# Reading a minibinder's interface with baculoviral IAP repeat-containing protein 5

The target is baculoviral IAP repeat-containing protein 5 from the tapeworm family Hymenolepididae, or possibly one domain of it. Its site is mostly helical, joining a long stretch in the second half of the chain with a few residues near the N-terminus.

Target sequence: MCKKTFATNIDMSMFLDDPSTLVPGRLATFANWPYTGSMDICIPKNLAEAGFIYRPDLSNDATQCFVCHKIFSDWDPRDNPMEKHREMSPDCAYIALAKDHGTYERAPRVAVIEAECARFHAKFMHRFLTDLEGPKRASYESQLKRLEEALAIFIKENDVTLPLAVVKRTRAAAAKKRTLR

The starting binder, with 65 residues and three helices: DMLSLVKYSVSKNLNEKEIKKEFRKFVERELKERGIKLSKEEKDFIVDEFFPPVLLLVILYKQAQ

Nothing here comes from an experiment: the structures and their effects on binding are all computed. Each step mutates the parent sequence, the best binder so far, and numbered positions always belong to the binder.

## The second and third helices

What follows from N to D at position 15 and F to L at position 45? The variant ranks better and becomes the parent sequence. Position 15, in a loop, has no lasting target contact in either form. On the third helix, F45 rests against target R137, while the smaller leucine finds no regular partner. The binder shifts, and its E49 forms a salt bridge with target R127. The new placement may explain the gain, but neither mutation can be credited alone.

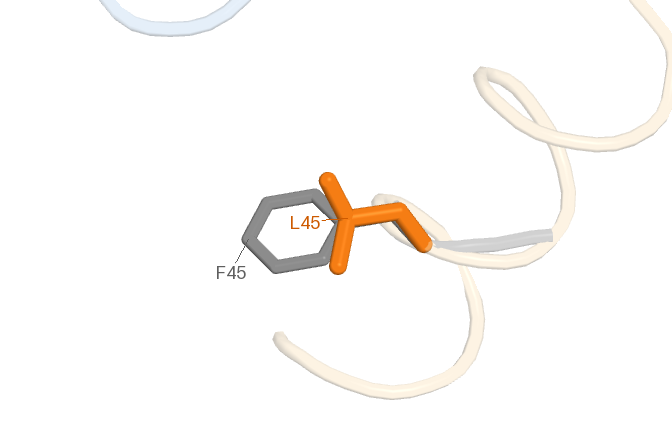
F to L at position 45, with the old binder laid onto the new pose, the old side chain gray and the new one orange; target residues, blue in other close-ups, are too distant to draw. These views use one predicted model apiece and draw its polar contacts as dashes; the description keeps to bonds found in a majority of the models.

How does the binder take F to M at position 26, E to Q at position 42 and E to I at position 49? Predicted affinity is far higher, and all three mutations carry forward. The pose moves again. On the second helix, F26 lies against target H121 and F124, whereas methionine only grazes target H121 and M125. On the third, the previously unengaged position 42 reaches target L147, and position 49 trades its salt bridge for contact with target L151. Shedding two negative charges plausibly lets this helix settle against the leucines, since burying a carboxylate is costly.

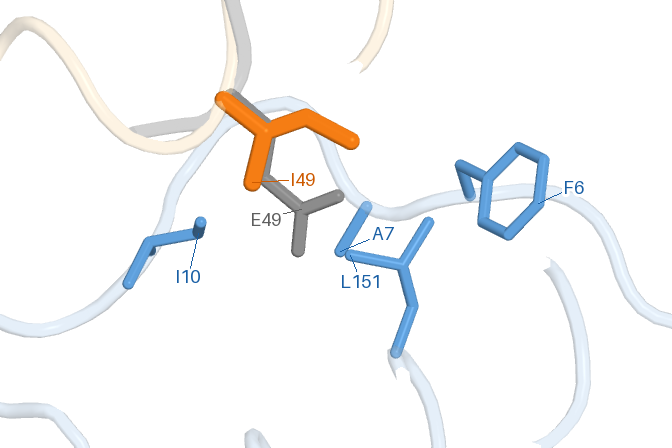
E to I at position 49 with target F6, A7, I10 and L151, the old binder laid onto the new pose.

Farther along the third helix, what about L to G at position 56 and L to K at position 60? Computed binding goes up, and both join the parent sequence. Position 56 is marginal either way, brushing target M12 and F15 before and target L16 after. Position 60 keeps target I113 and adds target L16. Lysine may fit because its long carbon chain can cover nonpolar groups while its charged tip stays in water.

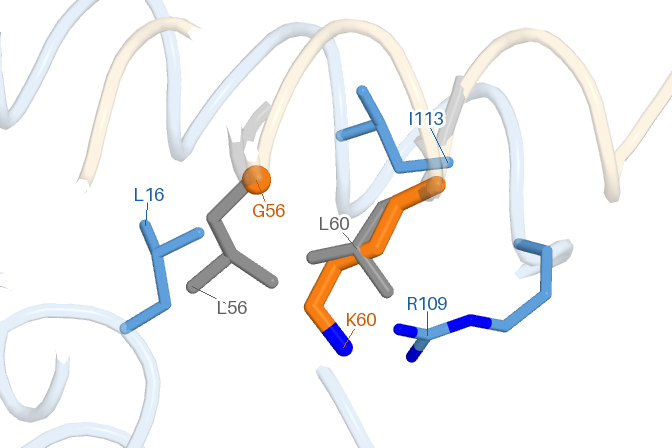
L to K at position 60 and L to G at position 56 with target L16, R109 and I113, the old binder laid onto the new pose.

## The aromatic patch and its borders

What happens with F to L at position 50 and G to N at position 56? The pair ranks far worse and is dropped. Binder F50, midway along the third helix, nestles among target M12, F120, F124, F128 and F154; leucine retains only F128 and F154. An underfilled aromatic pocket is a likely cause, although the polar N56, now against target M12, may contribute.

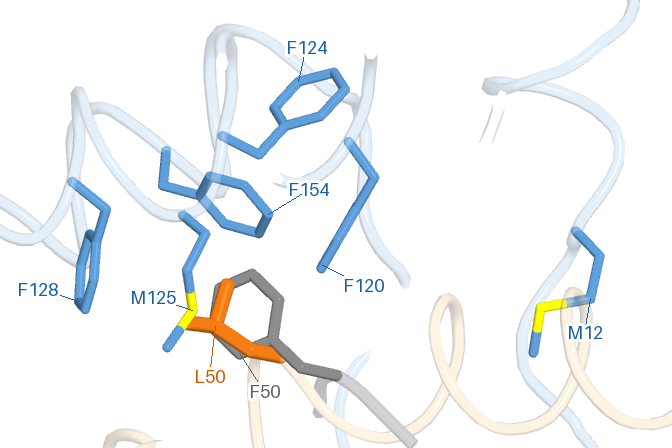
F to L at position 50 among target M12, F120, F124, M125, F128 and F154.

Where do R to I at position 34 and V to T at position 54 lead? Computed binding falls steeply, so the parent sequence stays. Binder R34, on the second helix, lies along target L129, forms a salt bridge with target E133, and hydrogen-bonds to target T130 and the backbone of target M125. Isoleucine meets target L129 and L132 but cannot make those polar bonds. On the third helix, threonine also loosens valine's contact with target F120. Either loss could matter.

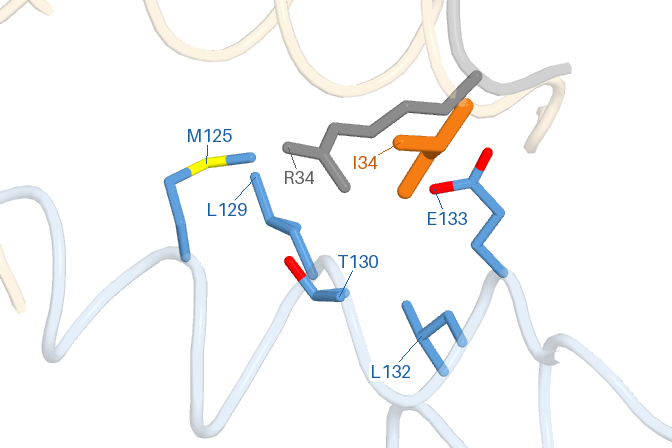
R to I at position 34 beside target M125, L129, T130, L132 and E133.

And E to Q at position 41 with P to M at position 52, both in the third helix? This variant ranks lower and is set aside. Position 41 goes from no regular partner to a faint touch on target K176. Binder P52 sits against target M12, which methionine only skims despite its length. Proline's compact ring, or its effect on helix shape, may suit this spot.

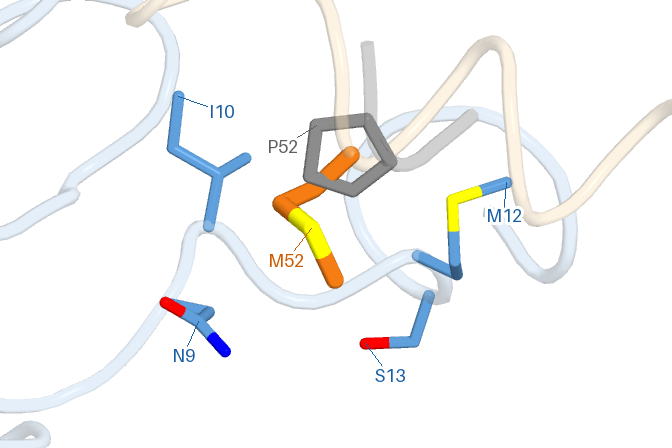
P to M at position 52 near target N9, I10, M12 and S13.

What comes of L to Y at position 45, I to K at position 49 and F to K at position 50? The combination is computed to be strongly unfavorable and is discarded. In a shifted pose, position 45 leaves target V166, position 49 loses target I10, L151 and V166, and position 50 keeps only target F124. Two new charges on a hydrophobic face probably favor water over burial.

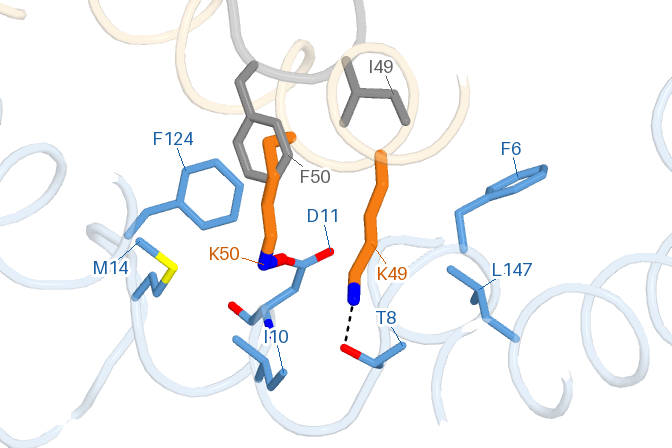
F to K at position 50 and I to K at position 49, with target residues including I10, F124 and L147.

With a mutation in each helix, how do V to T at position 6, L to N at position 31 and Q to N at position 42 fare? They rank far lower, and none is kept. Position 6 still meets target C117, and position 31 remains peripheral, but the shorter amide at position 42 loses target L147. The binder also moves, and its R34 loses hydrogen bonds. Polar replacements for valine and leucine might disturb the binder's own core as well.

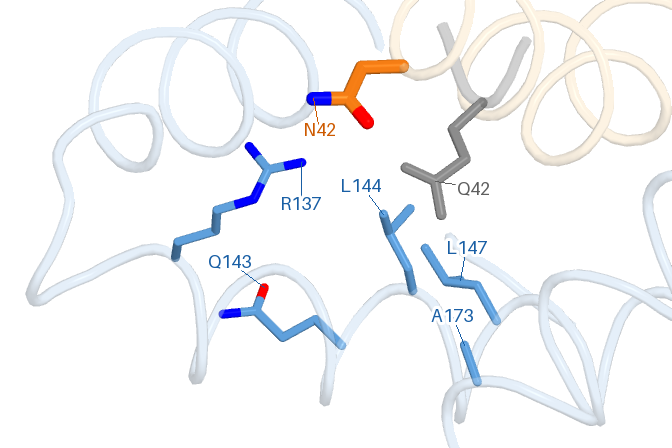
Q to N at position 42 with target R137, Q143, L144, L147 and A173.

What is the effect of P to A at position 52 and K to S at position 60? Predicted affinity is much lower, leaving the parent sequence in place. Alanine gives up target M12 and only brushes target I10. Serine holds target I113 but misses target L16, as binder L57 now does too. The smaller side chains seem to cover the target's N-terminal segment less well.

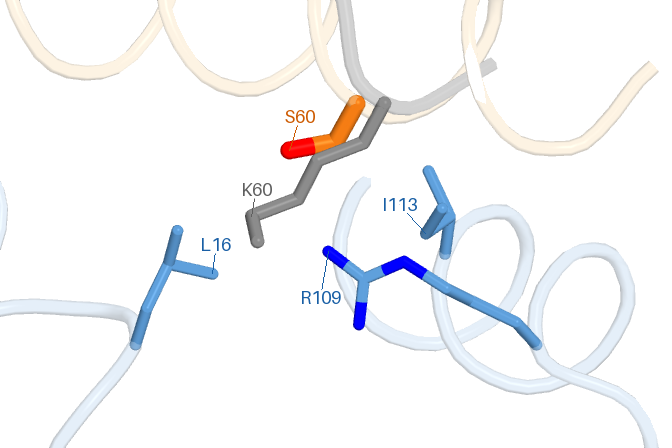
K to S at position 60 beside target L16, R109 and I113.

## Across the three-helix face

How about L to G at position 3 and R to N at position 34? The variant ranks far worse and is rejected. Its placement is too uncertain to read new contacts. In the parent sequence, L3 on the first helix covers target E114 and C117. Glycine removes that side chain, while asparagine lacks arginine's reach and charge for target E133, so both mutations are suspects.

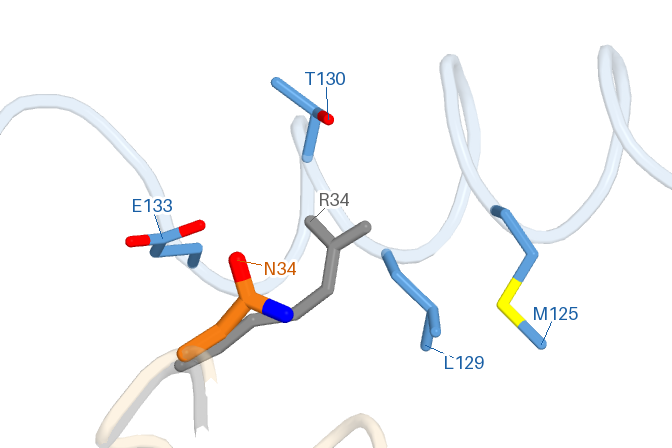
R to N at position 34 with target M125, L129, T130 and E133, the variant laid onto the parent's pose.

What if two starting residues return, through L to F at position 45 and I to E at position 49? Computed binding drops sharply, and neither is retained. No reliable pose emerges. Binder L45 and I49 share target V166, and I49 also meets target I10 and L151, an unpromising setting for glutamate. Lysine at position 49 also appears in a losing step, suggesting that neither charge suits it, though no step tests this alone.

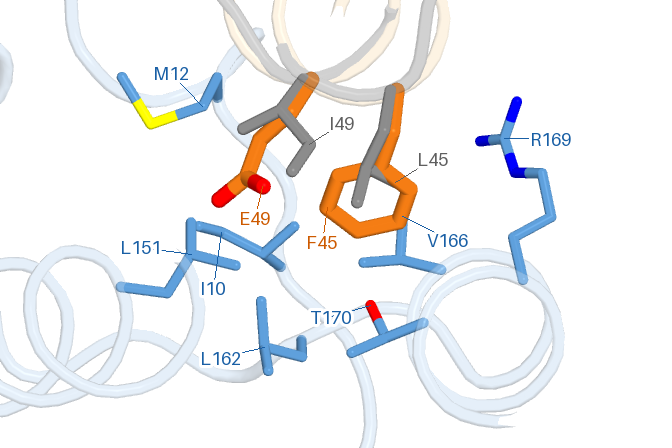
L to F at position 45 and I to E at position 49 near target I10, L151 and V166, the variant laid onto the parent's pose.

What do M to A at position 2, E to Q at position 30 and E to Y at position 41 bring? Predicted affinity is far lower, and the parent sequence stands. The variant cannot be placed with confidence. Beforehand, binder M2 touches target C117 and F120, binder E30 lies against target M125 and L129, and position 41 is free. Trimming methionine could cost nonpolar contact, but the cause remains open.

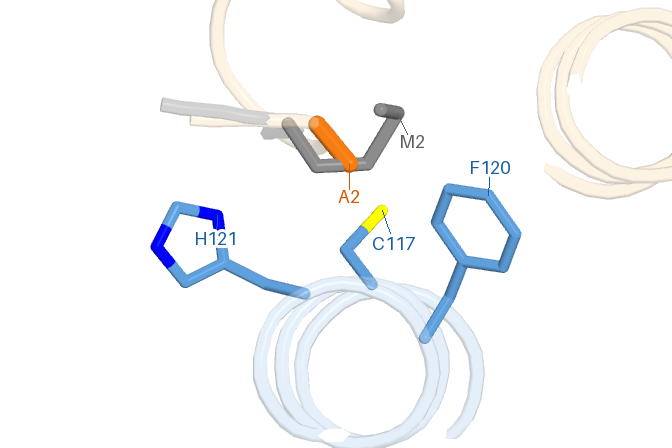
M to A at position 2 with target C117, F120 and H121, the variant laid onto the parent's pose.

How do F to L at position 23 and A to G at position 64 compare? They rank far below the parent sequence and are dropped, with no trustworthy pose to inspect. Binder F23, on the second helix, meets target F124, an aromatic pairing leucine cannot reproduce. Binder A64 only skims target R109, V110 and I113, though glycine could fray the helix end.

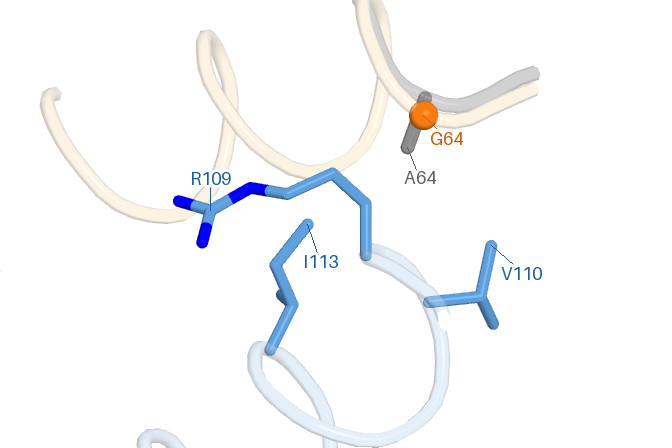
A to G at position 64 with target R109, V110 and I113, the variant laid onto the parent's pose.

What results from L to V at position 31, R to M at position 34 and G to A at position 56? The set is computed to be very unfavorable and is not kept; its pose is uncertain. Positions 31 and 56 make only glancing contacts in the parent sequence. Suspicion therefore leans toward position 34, where methionine offers length but no salt bridge to target E133.

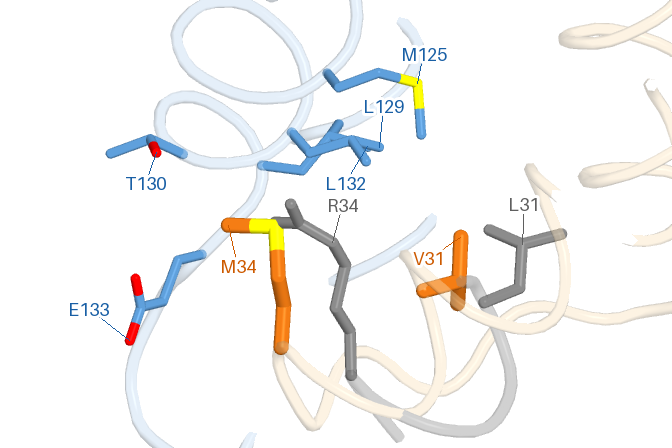
R to M at position 34 and L to V at position 31 with target M125, L129, T130, L132 and E133.

## The far end of the third helix

Which way do R to K at position 24 and K to L at position 60 move the design? Computed binding goes down, so both are left behind. Position 24, on the second helix, has no regular target partner either way. L60 keeps target I113 and gains target D11, M12 and F15, but positions 57 and 60 both lose target L16. The contacts do not clearly explain the result: a side chain can gain neighbors while the design ranks lower.

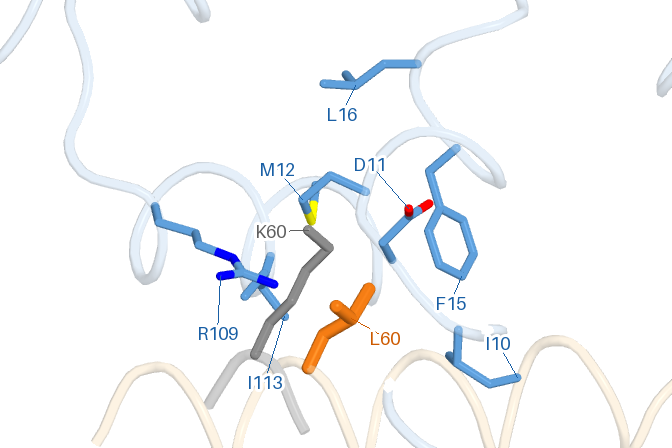
K to L at position 60, with target residues including D11, M12, F15, L16 and I113.

What about R to K at position 34 with L to F at position 57? The variant ranks far worse and is not adopted. Lysine preserves the salt bridge to target E133 but loses the hydrogen bonds that arginine's branched tip makes to target M125 and T130. Position 57 keeps target E116 and C117 while exchanging target L16 for F120. The pose shifts, and binder F23 and V27 leave target F124. The lost bonds, the bulkier ring or both may be responsible.

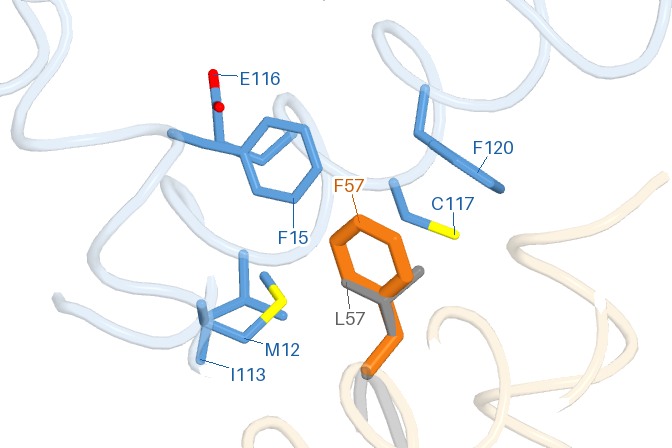
L to F at position 57 with target M12, F15, I113, E116, C117 and F120, the old binder laid onto the new pose.

## The whole interface

The best design comes from the third step and carries D15, M26, Q42, L45, I49, G56 and K60. It ranks far better than the start, and its interface is predicted with confidence.

Its sequence: DMLSLVKYSVSKNLDEKEIKKEFRKMVERELKERGIKLSKEQKDLIVDIFFPPVLGLVIKYKQAQ

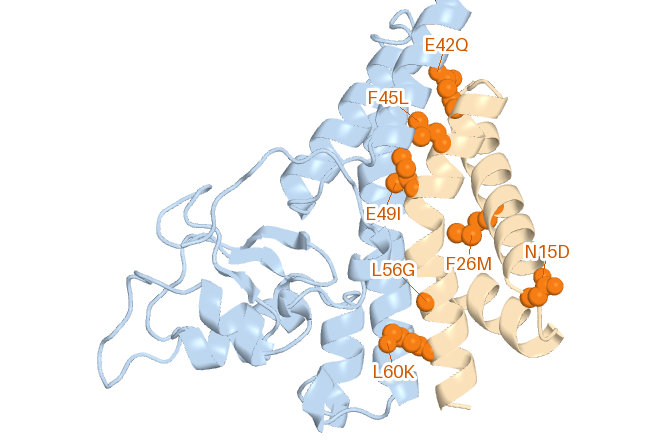
The final complex, with the target pale blue, the binder pale orange and side chains that differ from the start as orange spheres.

Because every step combines mutations, preferences at single positions are inferences. The predictions favor a hydrophobic center: an aromatic ring at position 50 among the target's phenylalanines, another at position 23 against target F124, and aliphatic side chains at positions 45 and 49 facing target V166. Binder M2, L3, V6 and L57 surround target C117, while binder P52 and V54 meet target M12 and F120, respectively.

At the edges, the predictions favor long polar side chains: arginine at position 34 for both hydrogen bonds and a salt bridge, glutamine at position 42 to reach target L147, and lysine at position 60 to span target L16 and I113. They argue against placing charge at positions 49 and 50, shrinking the side chains that fill the interface, or replacing binder R34, even with lysine.